# Side chains at the interface of a minibinder and a LexA family protein

The target is a LexA family protein from Bacillales, possibly a single domain of it. The site combines its N-terminal strand and the following loop with an adjacent helical surface.

Target sequence: MTMYYNFRRPSRAERVMAQEEEILLIIKDYYSKKGYSPTVREIAKKSQVSSTSTVLRYLNRLQDKGKISWETKMPRTIKVNTNII

Starting binder, 69 residues: SPDMTIRVTEENGKLILDVIREGKIIRSVQVDPKQPVQKLPGSAVLYKSENLIILRDKDGLMPFRRIPQ

A model of the two together, with the target as the first chain:
Amino acid sequence: MTMYYNFRRPSRAERVMAQEEEILLIIKDYYSKKGYSPTVREIAKKSQVSSTSTVLRYLNRLQDKGKISWETKMPRTIKVNTNII
Amino acid sequence: SPDMTIRVTEENGKLILDVIREGKIIRSVQVDPKQPVQKLPGSAVLYKSENLIILRDKDGLMPFRRIPQ
């Protein structure tokens, strides 16, 4: 089975959506390897180019979209919503 | 037309990702289909989901979108 994926230089909106997906995959991978939620600082370190303030903005966007839930003042509380239906 | 293409071949539980530019394979890597995040040589990171593959390095983020059927 063969599948193809294309890269074209993304628009700003497409870049933002890709960064959101990158963060979701970082969180899922961290859970897979550690068994618990990453902190915001750990996400920032793994994403290489995001500051913690930038990561917080993306986490808030993901929460507003229903893709994660978390308690912002409690460490290690990020949950990825794998099925919303 | 795309700037680059990733071709993913799945056989016997293994994934082979070929990065193609101008009709040439410029990188080929075997990845574990059960691991959505994998480090590559040169400090690059590969992120894979069903419809999106992201290559991240120090120069930026390259989202590769699955071609519709």
């Amino acid at each position: 089975m063969t599948m193809y994926y294309n890269f074209r230089r993304p628009s700003r909106a497409e870049r933002v959506m890709a960064q959101e997906e990158e963060i979701l995959l970082i969180i899922k991978d961290y859970y897979s390897k550690k068994g618990y939620s990453p902190t915001v600082r750990e996400i920032a370190k793994k994403s290489q180019v995001s500051s913690t303030s930038t990561v917080l903005r993306y986490l808030n966007r993901l929460q507003d979209k229903g893709k994660i839930s978390w308690e912002t003042k409690m460490p290690r509380t990020i949950k990825v919503n794998t099925n919303i239906i | 037309s795309p700037d680059m293409t990733i071709r993913v071949t799945e056989e016997n539980g293994k994934l082979i990702l070929d990065v193609i530019r101008e009709g040439k394979i410029i990188r080929s890597v075997q990845v574990d289909p059960k691991q959505p995040v994998q480090k590559l040589p040169g400090s690059a990171v590969l992120y894979k989901s069903e419809n999106l593959i992201i290559l991240r390095d120090k120069d930026g983020l390259m989202p590769f979108r699955r071609i519709p059927q």

Every structure and outcome here comes from computation, with no experimental measurement behind it.

The binder's first and last strands both form backbone hydrogen bonds with the target's N-terminal strand, and their side chains gather around target Tyr4, Tyr5 and Phe7. A second binder patch covers target Ala18, Glu22 and Leu25 on the helix. All substitutions are in the binder, and target residues are always identified as such.

## Trial 1: Met4 to Leu, Arg66 to Trp

The predicted effect of Met4 to Leu with Arg66 to Trp is strongly negative. Met4 originally rests against target Phe7, and Arg66 against target Met3 and Tyr5. Branched or bulky replacements may fit less readily than these flexible chains, but the variant has no reliable pose to inspect.

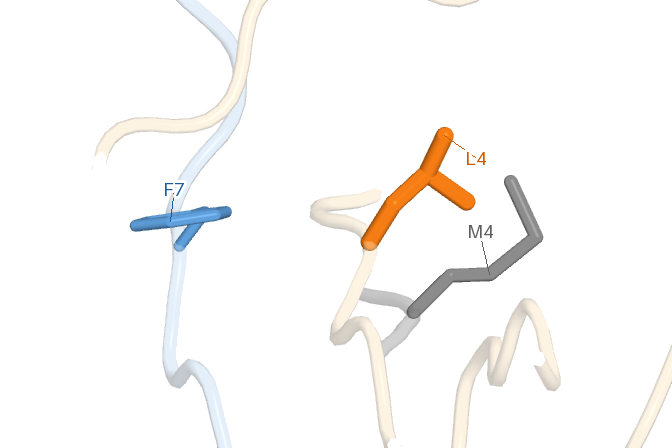
Met4 to Leu beside target Phe7, with the old side chain gray, the new one orange and the target blue. Here and below, any dashes link polar atoms that lie close in one sampled model; the text goes by what most predictions agree on, which may be fewer bonds.

## Trial 2: Pro63 to Gln, Arg66 to Met

Pro63 to Gln with Arg66 to Met is heavily disfavored by the calculation, leaving the binder's placement uncertain. Pro63 nestles among target Phe7, Pro10 and Ala18, where strand, loop and helix meet. Polar glutamine may suit that nonpolar corner poorly, though losing Arg66 could also matter.

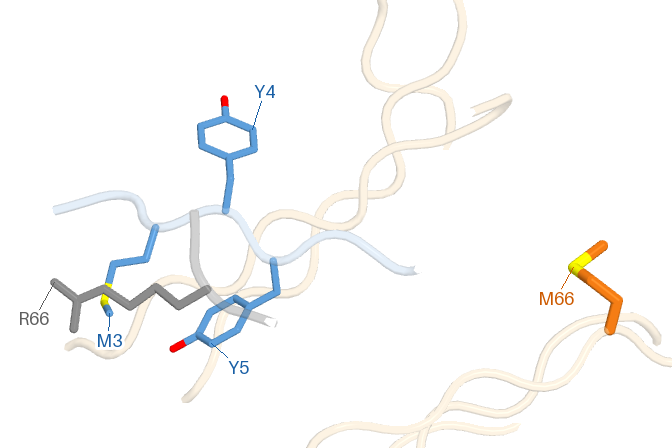
Arg66 to Met, overlaid beside target Met3, Tyr4 and Tyr5.

## Trial 3: Arg7 to Met, Arg56 to Leu

Changing Arg7 to Met and Arg56 to Leu has a large negative predicted effect, and no dependable complex emerges. Arg7 lies along target Thr2 and Tyr4, while Arg56 forms a salt bridge with target Glu22. Leucine cannot supply that charge, a plausible part of the loss.

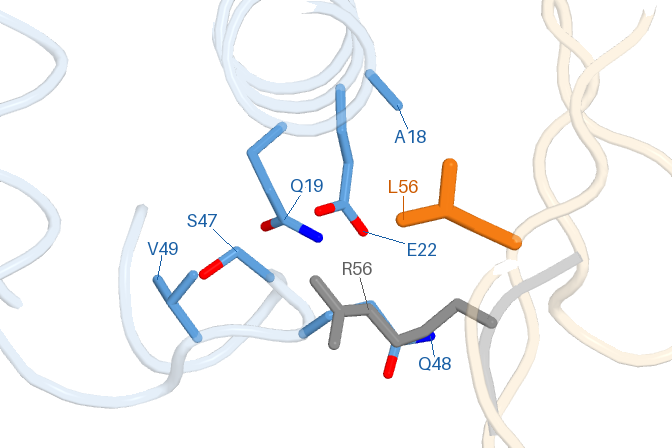
Arg56 to Leu near target Ala18, Gln19, Glu22 and Gln48.

## Trial 4: Arg7 to Tyr, Val8 to Ser

The calculation strongly disfavors Arg7 to Tyr with Val8 to Ser and cannot place the variant reliably. Val8 pairs its backbone with target Met3 and touches target Tyr5. Serine offers less nonpolar surface and less strand preference, while tyrosine might crowd target Tyr4.

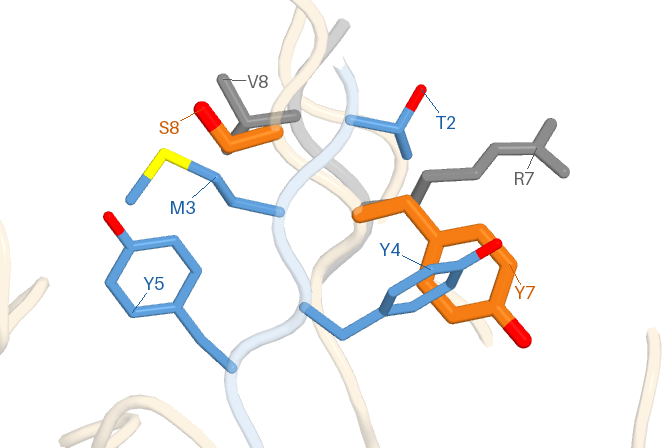
Arg7 to Tyr and Val8 to Ser, overlaid along target Thr2 through Tyr5.

## Trial 5: Met4 to Phe, Tyr47 to Phe

For Met4 to Phe with Tyr47 to Phe, the predicted effect is sharply negative and the pose unresolved. Tyr47 lies against target Leu25 and Ile26 and hydrogen-bonds to target Glu22. Phenylalanine lacks the hydroxyl for that bond, although the new ring at position 4 could equally be responsible.

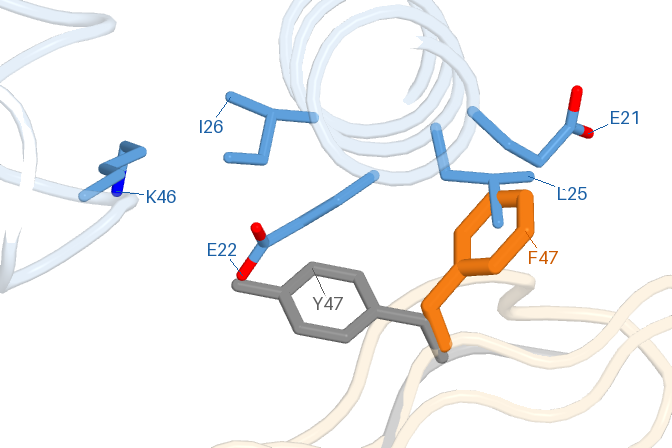
Tyr47 to Phe, overlaid near target Glu22, Leu25 and Ile26.

## Trial 6: Val8 to Leu, Glu50 to Leu

Val8 to Leu with Glu50 to Leu is strongly disfavored. Both original residues meet target Tyr5, Val8 through packing and Glu50 through a backbone hydrogen bond. The leucines may disturb the fit around this ring, but without a trustworthy pose that remains a guess.

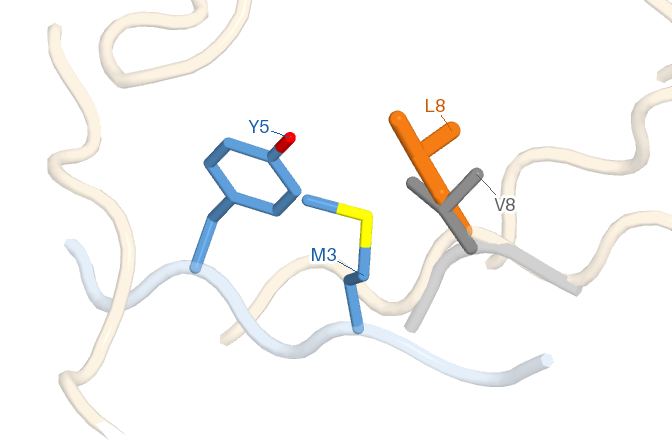
Val8 to Leu, overlaid beside target Met3 and Tyr5.

## Trial 7: Ile6 to Trp, Lys48 to Leu

Together, Ile6 to Trp and Lys48 to Leu have a strongly negative predicted effect. Trp6 keeps the backbone bond to target Tyr5, and position 48 loses only glancing contacts. The binder shifts, however, and Asp3 gives up its pairing with target Phe7. New interactions, including a salt bridge from Lys39 to target Asp29, apparently do not compensate.

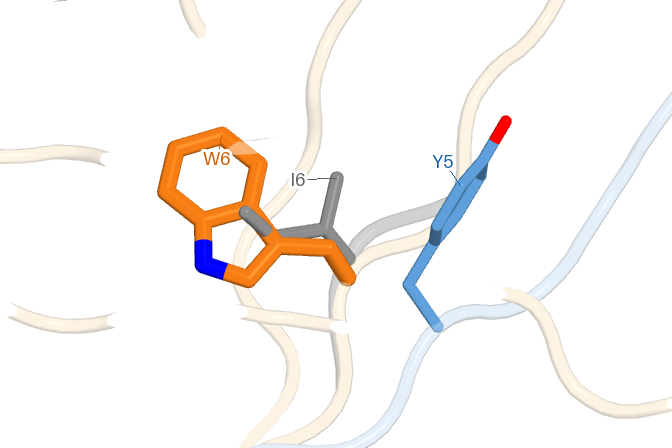
Ile6 to Trp beside target Tyr5, with the binders superimposed.

## Trial 8: Asp3 to Asn, Ser43 to Ala

The calculation disfavors Asp3 to Asn with Ser43 to Ala by a wide margin. Asp3 hydrogen-bonds to target Phe7 and Arg9, and Ser43 grazes target Gln48; neither replacement holds a contact. The binder moves, and Tyr47 loses its bond to target Glu22. Aspartate may help anchor the strand's end, though its role is not isolated.

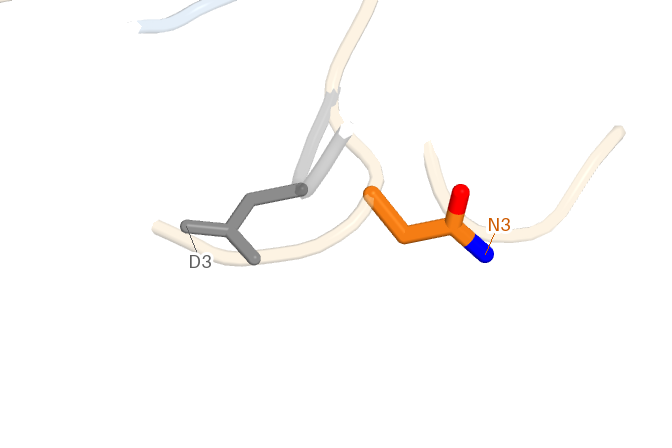
Asp3 to Asn, with no target residue close enough to draw.

## Trial 9: Asn51 to Tyr, Ile54 to Arg

Asn51 to Tyr with Ile54 to Arg gives a large negative predicted effect and no credible pose. Asn51 only brushes target Tyr5, whereas Ile54 sits against target Ala18 and Glu22. Despite the nearby acid, arginine may be too long and polar for this space.

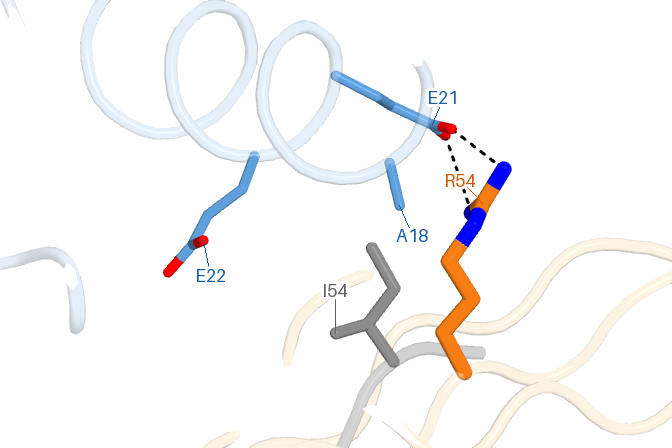
Ile54 to Arg near target Ala18, Glu21 and Glu22.

## Trial 10: Pro2 to Phe, Ile54 to Thr

Pro2 to Phe with Ile54 to Thr is heavily disfavored. Phe2 trades proline's contact with target Asn6 for a faint touch on target Phe7 and Arg8. The smaller, more polar Thr54 no longer engages the helix, so lost packing at either position could explain the result.

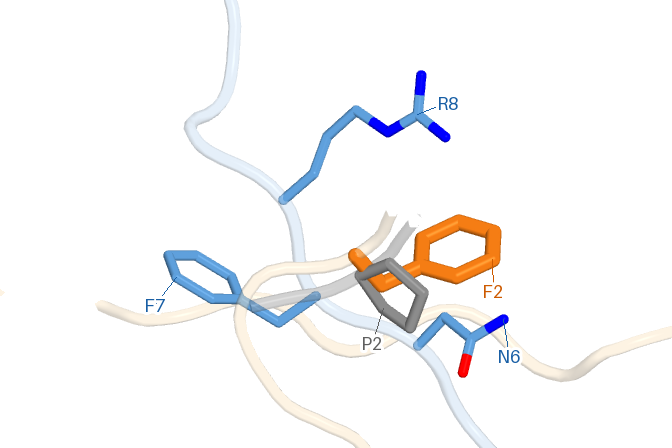
Pro2 to Phe beside target Asn6, Phe7 and Arg8.

## Trial 11: Glu10 to Asp, Phe64 to Trp

With Glu10 to Asp and Phe64 to Trp, the predicted effect is strongly negative and the placement unreliable. Glu10 contacts target Met1 through its backbone, while Phe64 lies along target Tyr5, Asn6 and Phe7. The larger indole may not fit there, and aspartate could disturb the local backbone.

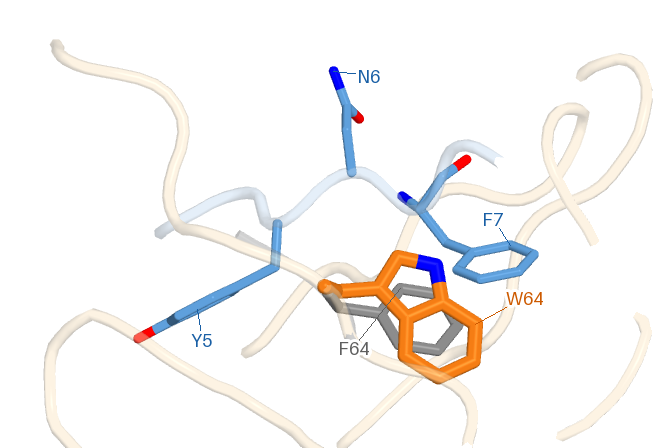
Phe64 to Trp, overlaid against target Tyr5, Asn6 and Phe7.

## Trial 12: Met62 to Leu, Ile67 to Val

Met62 to Leu with Ile67 to Val is strongly disfavored by the calculation. Yet Leu62 still meets target Phe7, and Val67 retains both the backbone bond to target Tyr4 and the packing against target Tyr4 and Asn6. The contacts do not explain this loss.

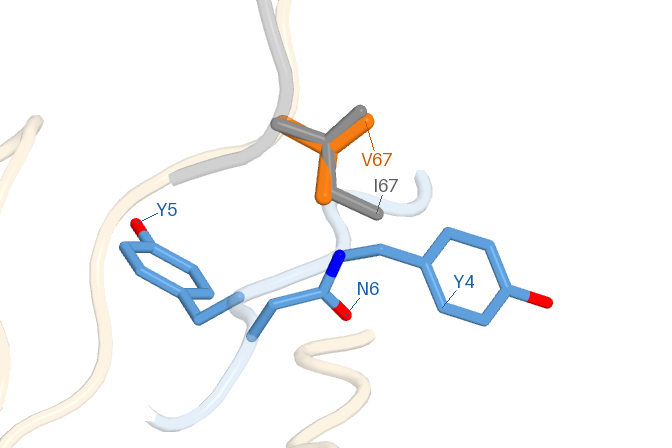
Ile67 to Val beside target Tyr4, Tyr5 and Asn6, with the binders superimposed.

## Trial 13: Val37 to His, Ser49 to Val

The predicted effect of Val37 to His with Ser49 to Val is sharply negative. Val37 leans on target Leu25 and Asp29, and Ser49 skims target Tyr5, Glu21 and Leu25. Both replacements are larger and might crowd the helix, though the resulting pose is too uncertain to tell.

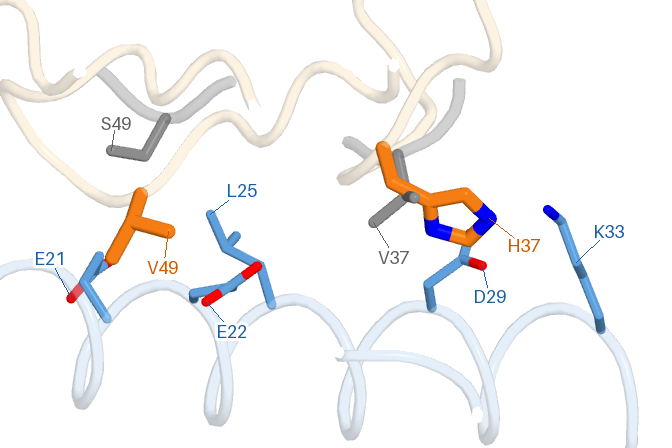
Val37 to His and Ser49 to Val, overlaid near target Glu21, Leu25 and Asp29.

## Trial 14: Glu50 to Ile, Phe64 to Met

The calculation heavily disfavors Glu50 to Ile with Phe64 to Met and finds no convincing arrangement. Methionine lacks the flat face that Phe64 presents to the target strand, and isoleucine may reshape the loop that bonds to target Tyr5. The starting design remains the running best.

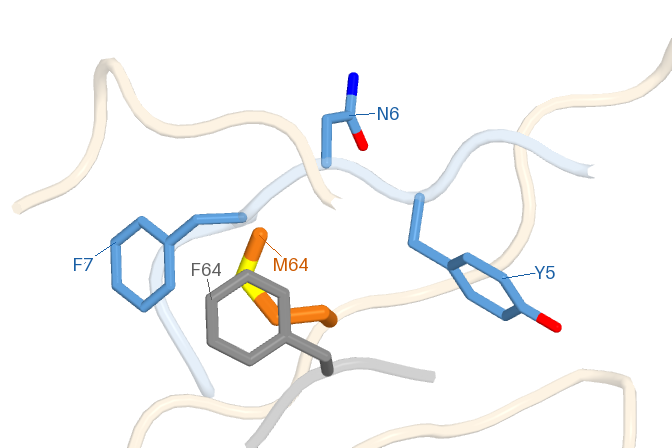
Phe64 to Met against target Tyr5, Asn6 and Phe7.

## Trial 15: Lys39 to Glu, Ser43 to Gly

Lys39 to Glu with Ser43 to Gly has a positive predicted effect, and both enter the running best. Neither new residue holds a target contact, and previously there is only Ser43's light touch on target Gln48. Elsewhere, Arg56 gains a hydrogen bond to the backbone of target Lys46, and Leu61 reaches target Gln48. Glycine may let this region settle closer, but the charge reversal could also contribute.

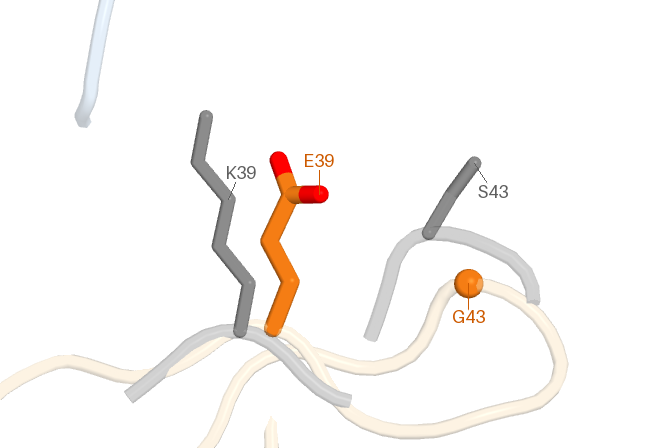
Lys39 to Glu and Ser43 to Gly, with no target residue close enough to draw.

## Trial 16: Tyr47 to His, Arg56 to Lys

Against the new running best, Tyr47 to His with Arg56 to Lys is strongly disfavored. Both keep their polar interactions with target Glu22 but lose hydrogen bonds to the backbone of target Lys46. Their packing against target Leu25 and Gln48, respectively, also goes. Satisfying the glutamate seems insufficient without the reach of tyrosine or the branched head of arginine.

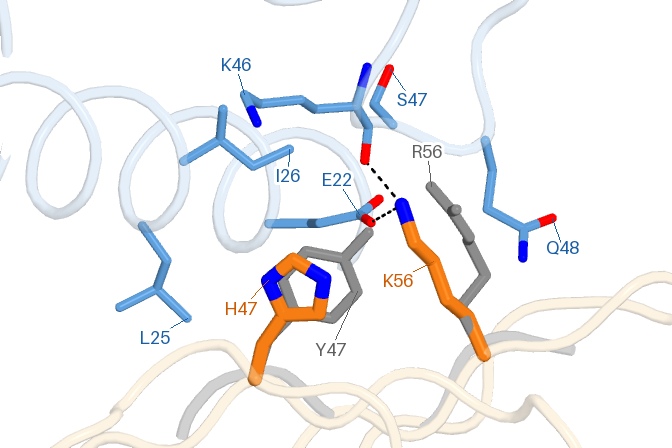
Tyr47 to His and Arg56 to Lys near target Glu22, Leu25, Lys46 and Gln48.

## Trial 17: Arg7 to Phe, Met62 to Pro

For Arg7 to Phe with Met62 to Pro, the predicted effect is strongly negative, with no reliable pose. Arg7 contacts target Thr2 and Tyr4, and Met62 target Phe7. Proline restricts the backbone and may distort the last strand, while phenylalanine may be a poor stand-in for flexible arginine.

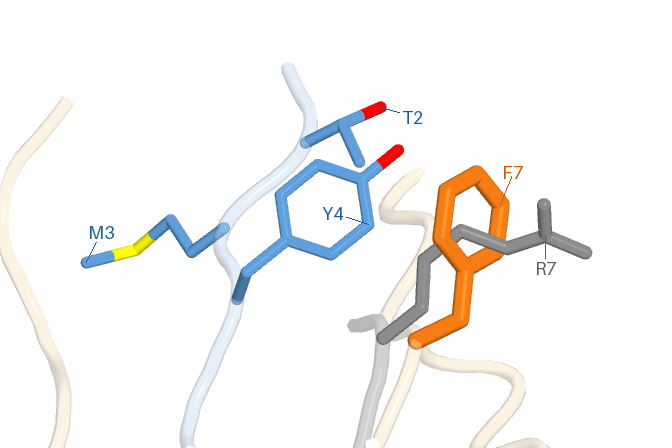
Arg7 to Phe, overlaid beside target Thr2, Met3 and Tyr4.

## Trial 18: Thr5 to Ile, Ile53 to Asn

Thr5 to Ile with Ile53 to Asn is disfavored by a wide margin. Ile5 lacks threonine's hydrogen bond to target Asn6 and only grazes target Tyr4, while Asn53 largely loses isoleucine's contact with target Tyr5. Asp3 also loses its bonds to target Phe7 and Arg9, suggesting that the disturbance spreads along the strand.

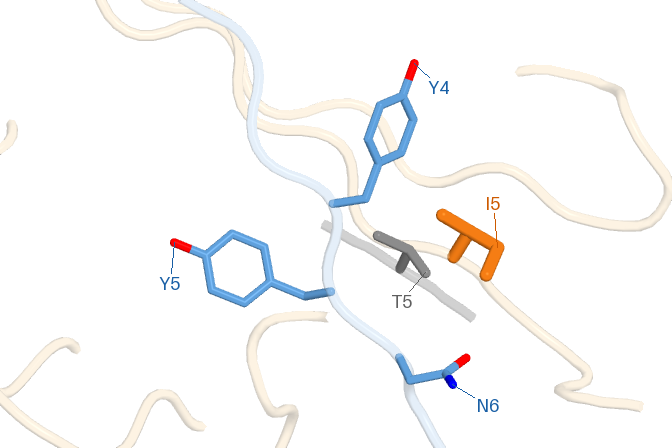
Thr5 to Ile beside target Tyr4, Tyr5 and Asn6.

## Trial 19: Gln35 to Pro, Gln38 to Asn

Gln35 to Pro with Gln38 to Asn is favored by the calculation, and both are kept. Position 35 exchanges a faint contact with target Lys33 for one with target Asp29, and position 38 makes no lasting contact either way. Glu10 even loses its backbone bond to target Met1. Proline may stiffen the loop, but the contacts do not account for the gain.

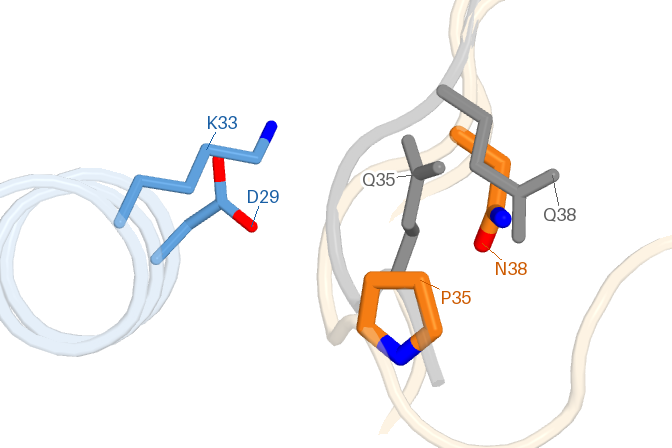
Gln35 to Pro and Gln38 to Asn, with target Asp29 and Lys33.

## The final design and what the target wants

The overall best comes from trial 19 and carries Gln35 to Pro, Gln38 to Asn, Lys39 to Glu and Ser43 to Gly. It is strongly favored over the start, and its interface is confidently predicted.

Final binder: SPDMTIRVTEENGKLILDVIREGKIIRSVQVDPKPPVNELPGGAVLYKSENLIILRDKDGLMPFRRIPQ

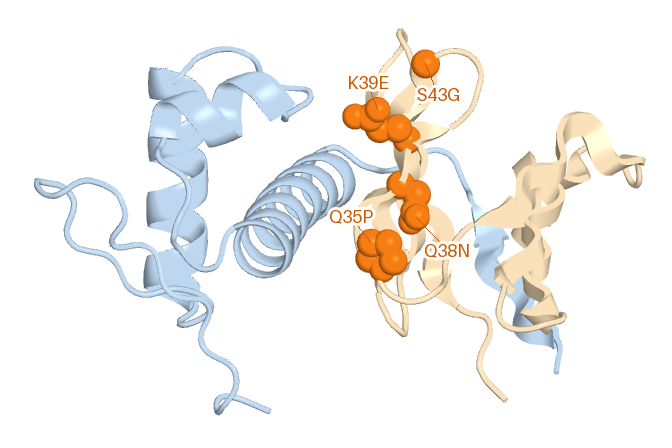
The final complex, with the target pale blue, the binder pale orange and the substituted side chains as orange spheres.

The predictions favor a binder that holds the target's N-terminal strand through the backbones of Asp3, Met4, Ile6, Val8, Arg65 and Ile67. They favor keeping a hydroxyl at position 5 for target Asn6, and closely fitted nonpolar side chains around target Tyr5 and Phe7, namely Met4, Val8, Ile53, Met62, Pro63 and Phe64. On the helix, the preferred arrangement has aliphatic Ile54 against target Ala18, with Tyr47 and Arg56 engaging both target Glu22 and its neighbors.

The calculations argue against adding bulk or changing polarity at these contacts, and even conservative pairs fare badly there. The predicted gains come from the rim, where both substituted residues have little or no target contact. Because every trial changes two residues, the preference at any single position remains an inference.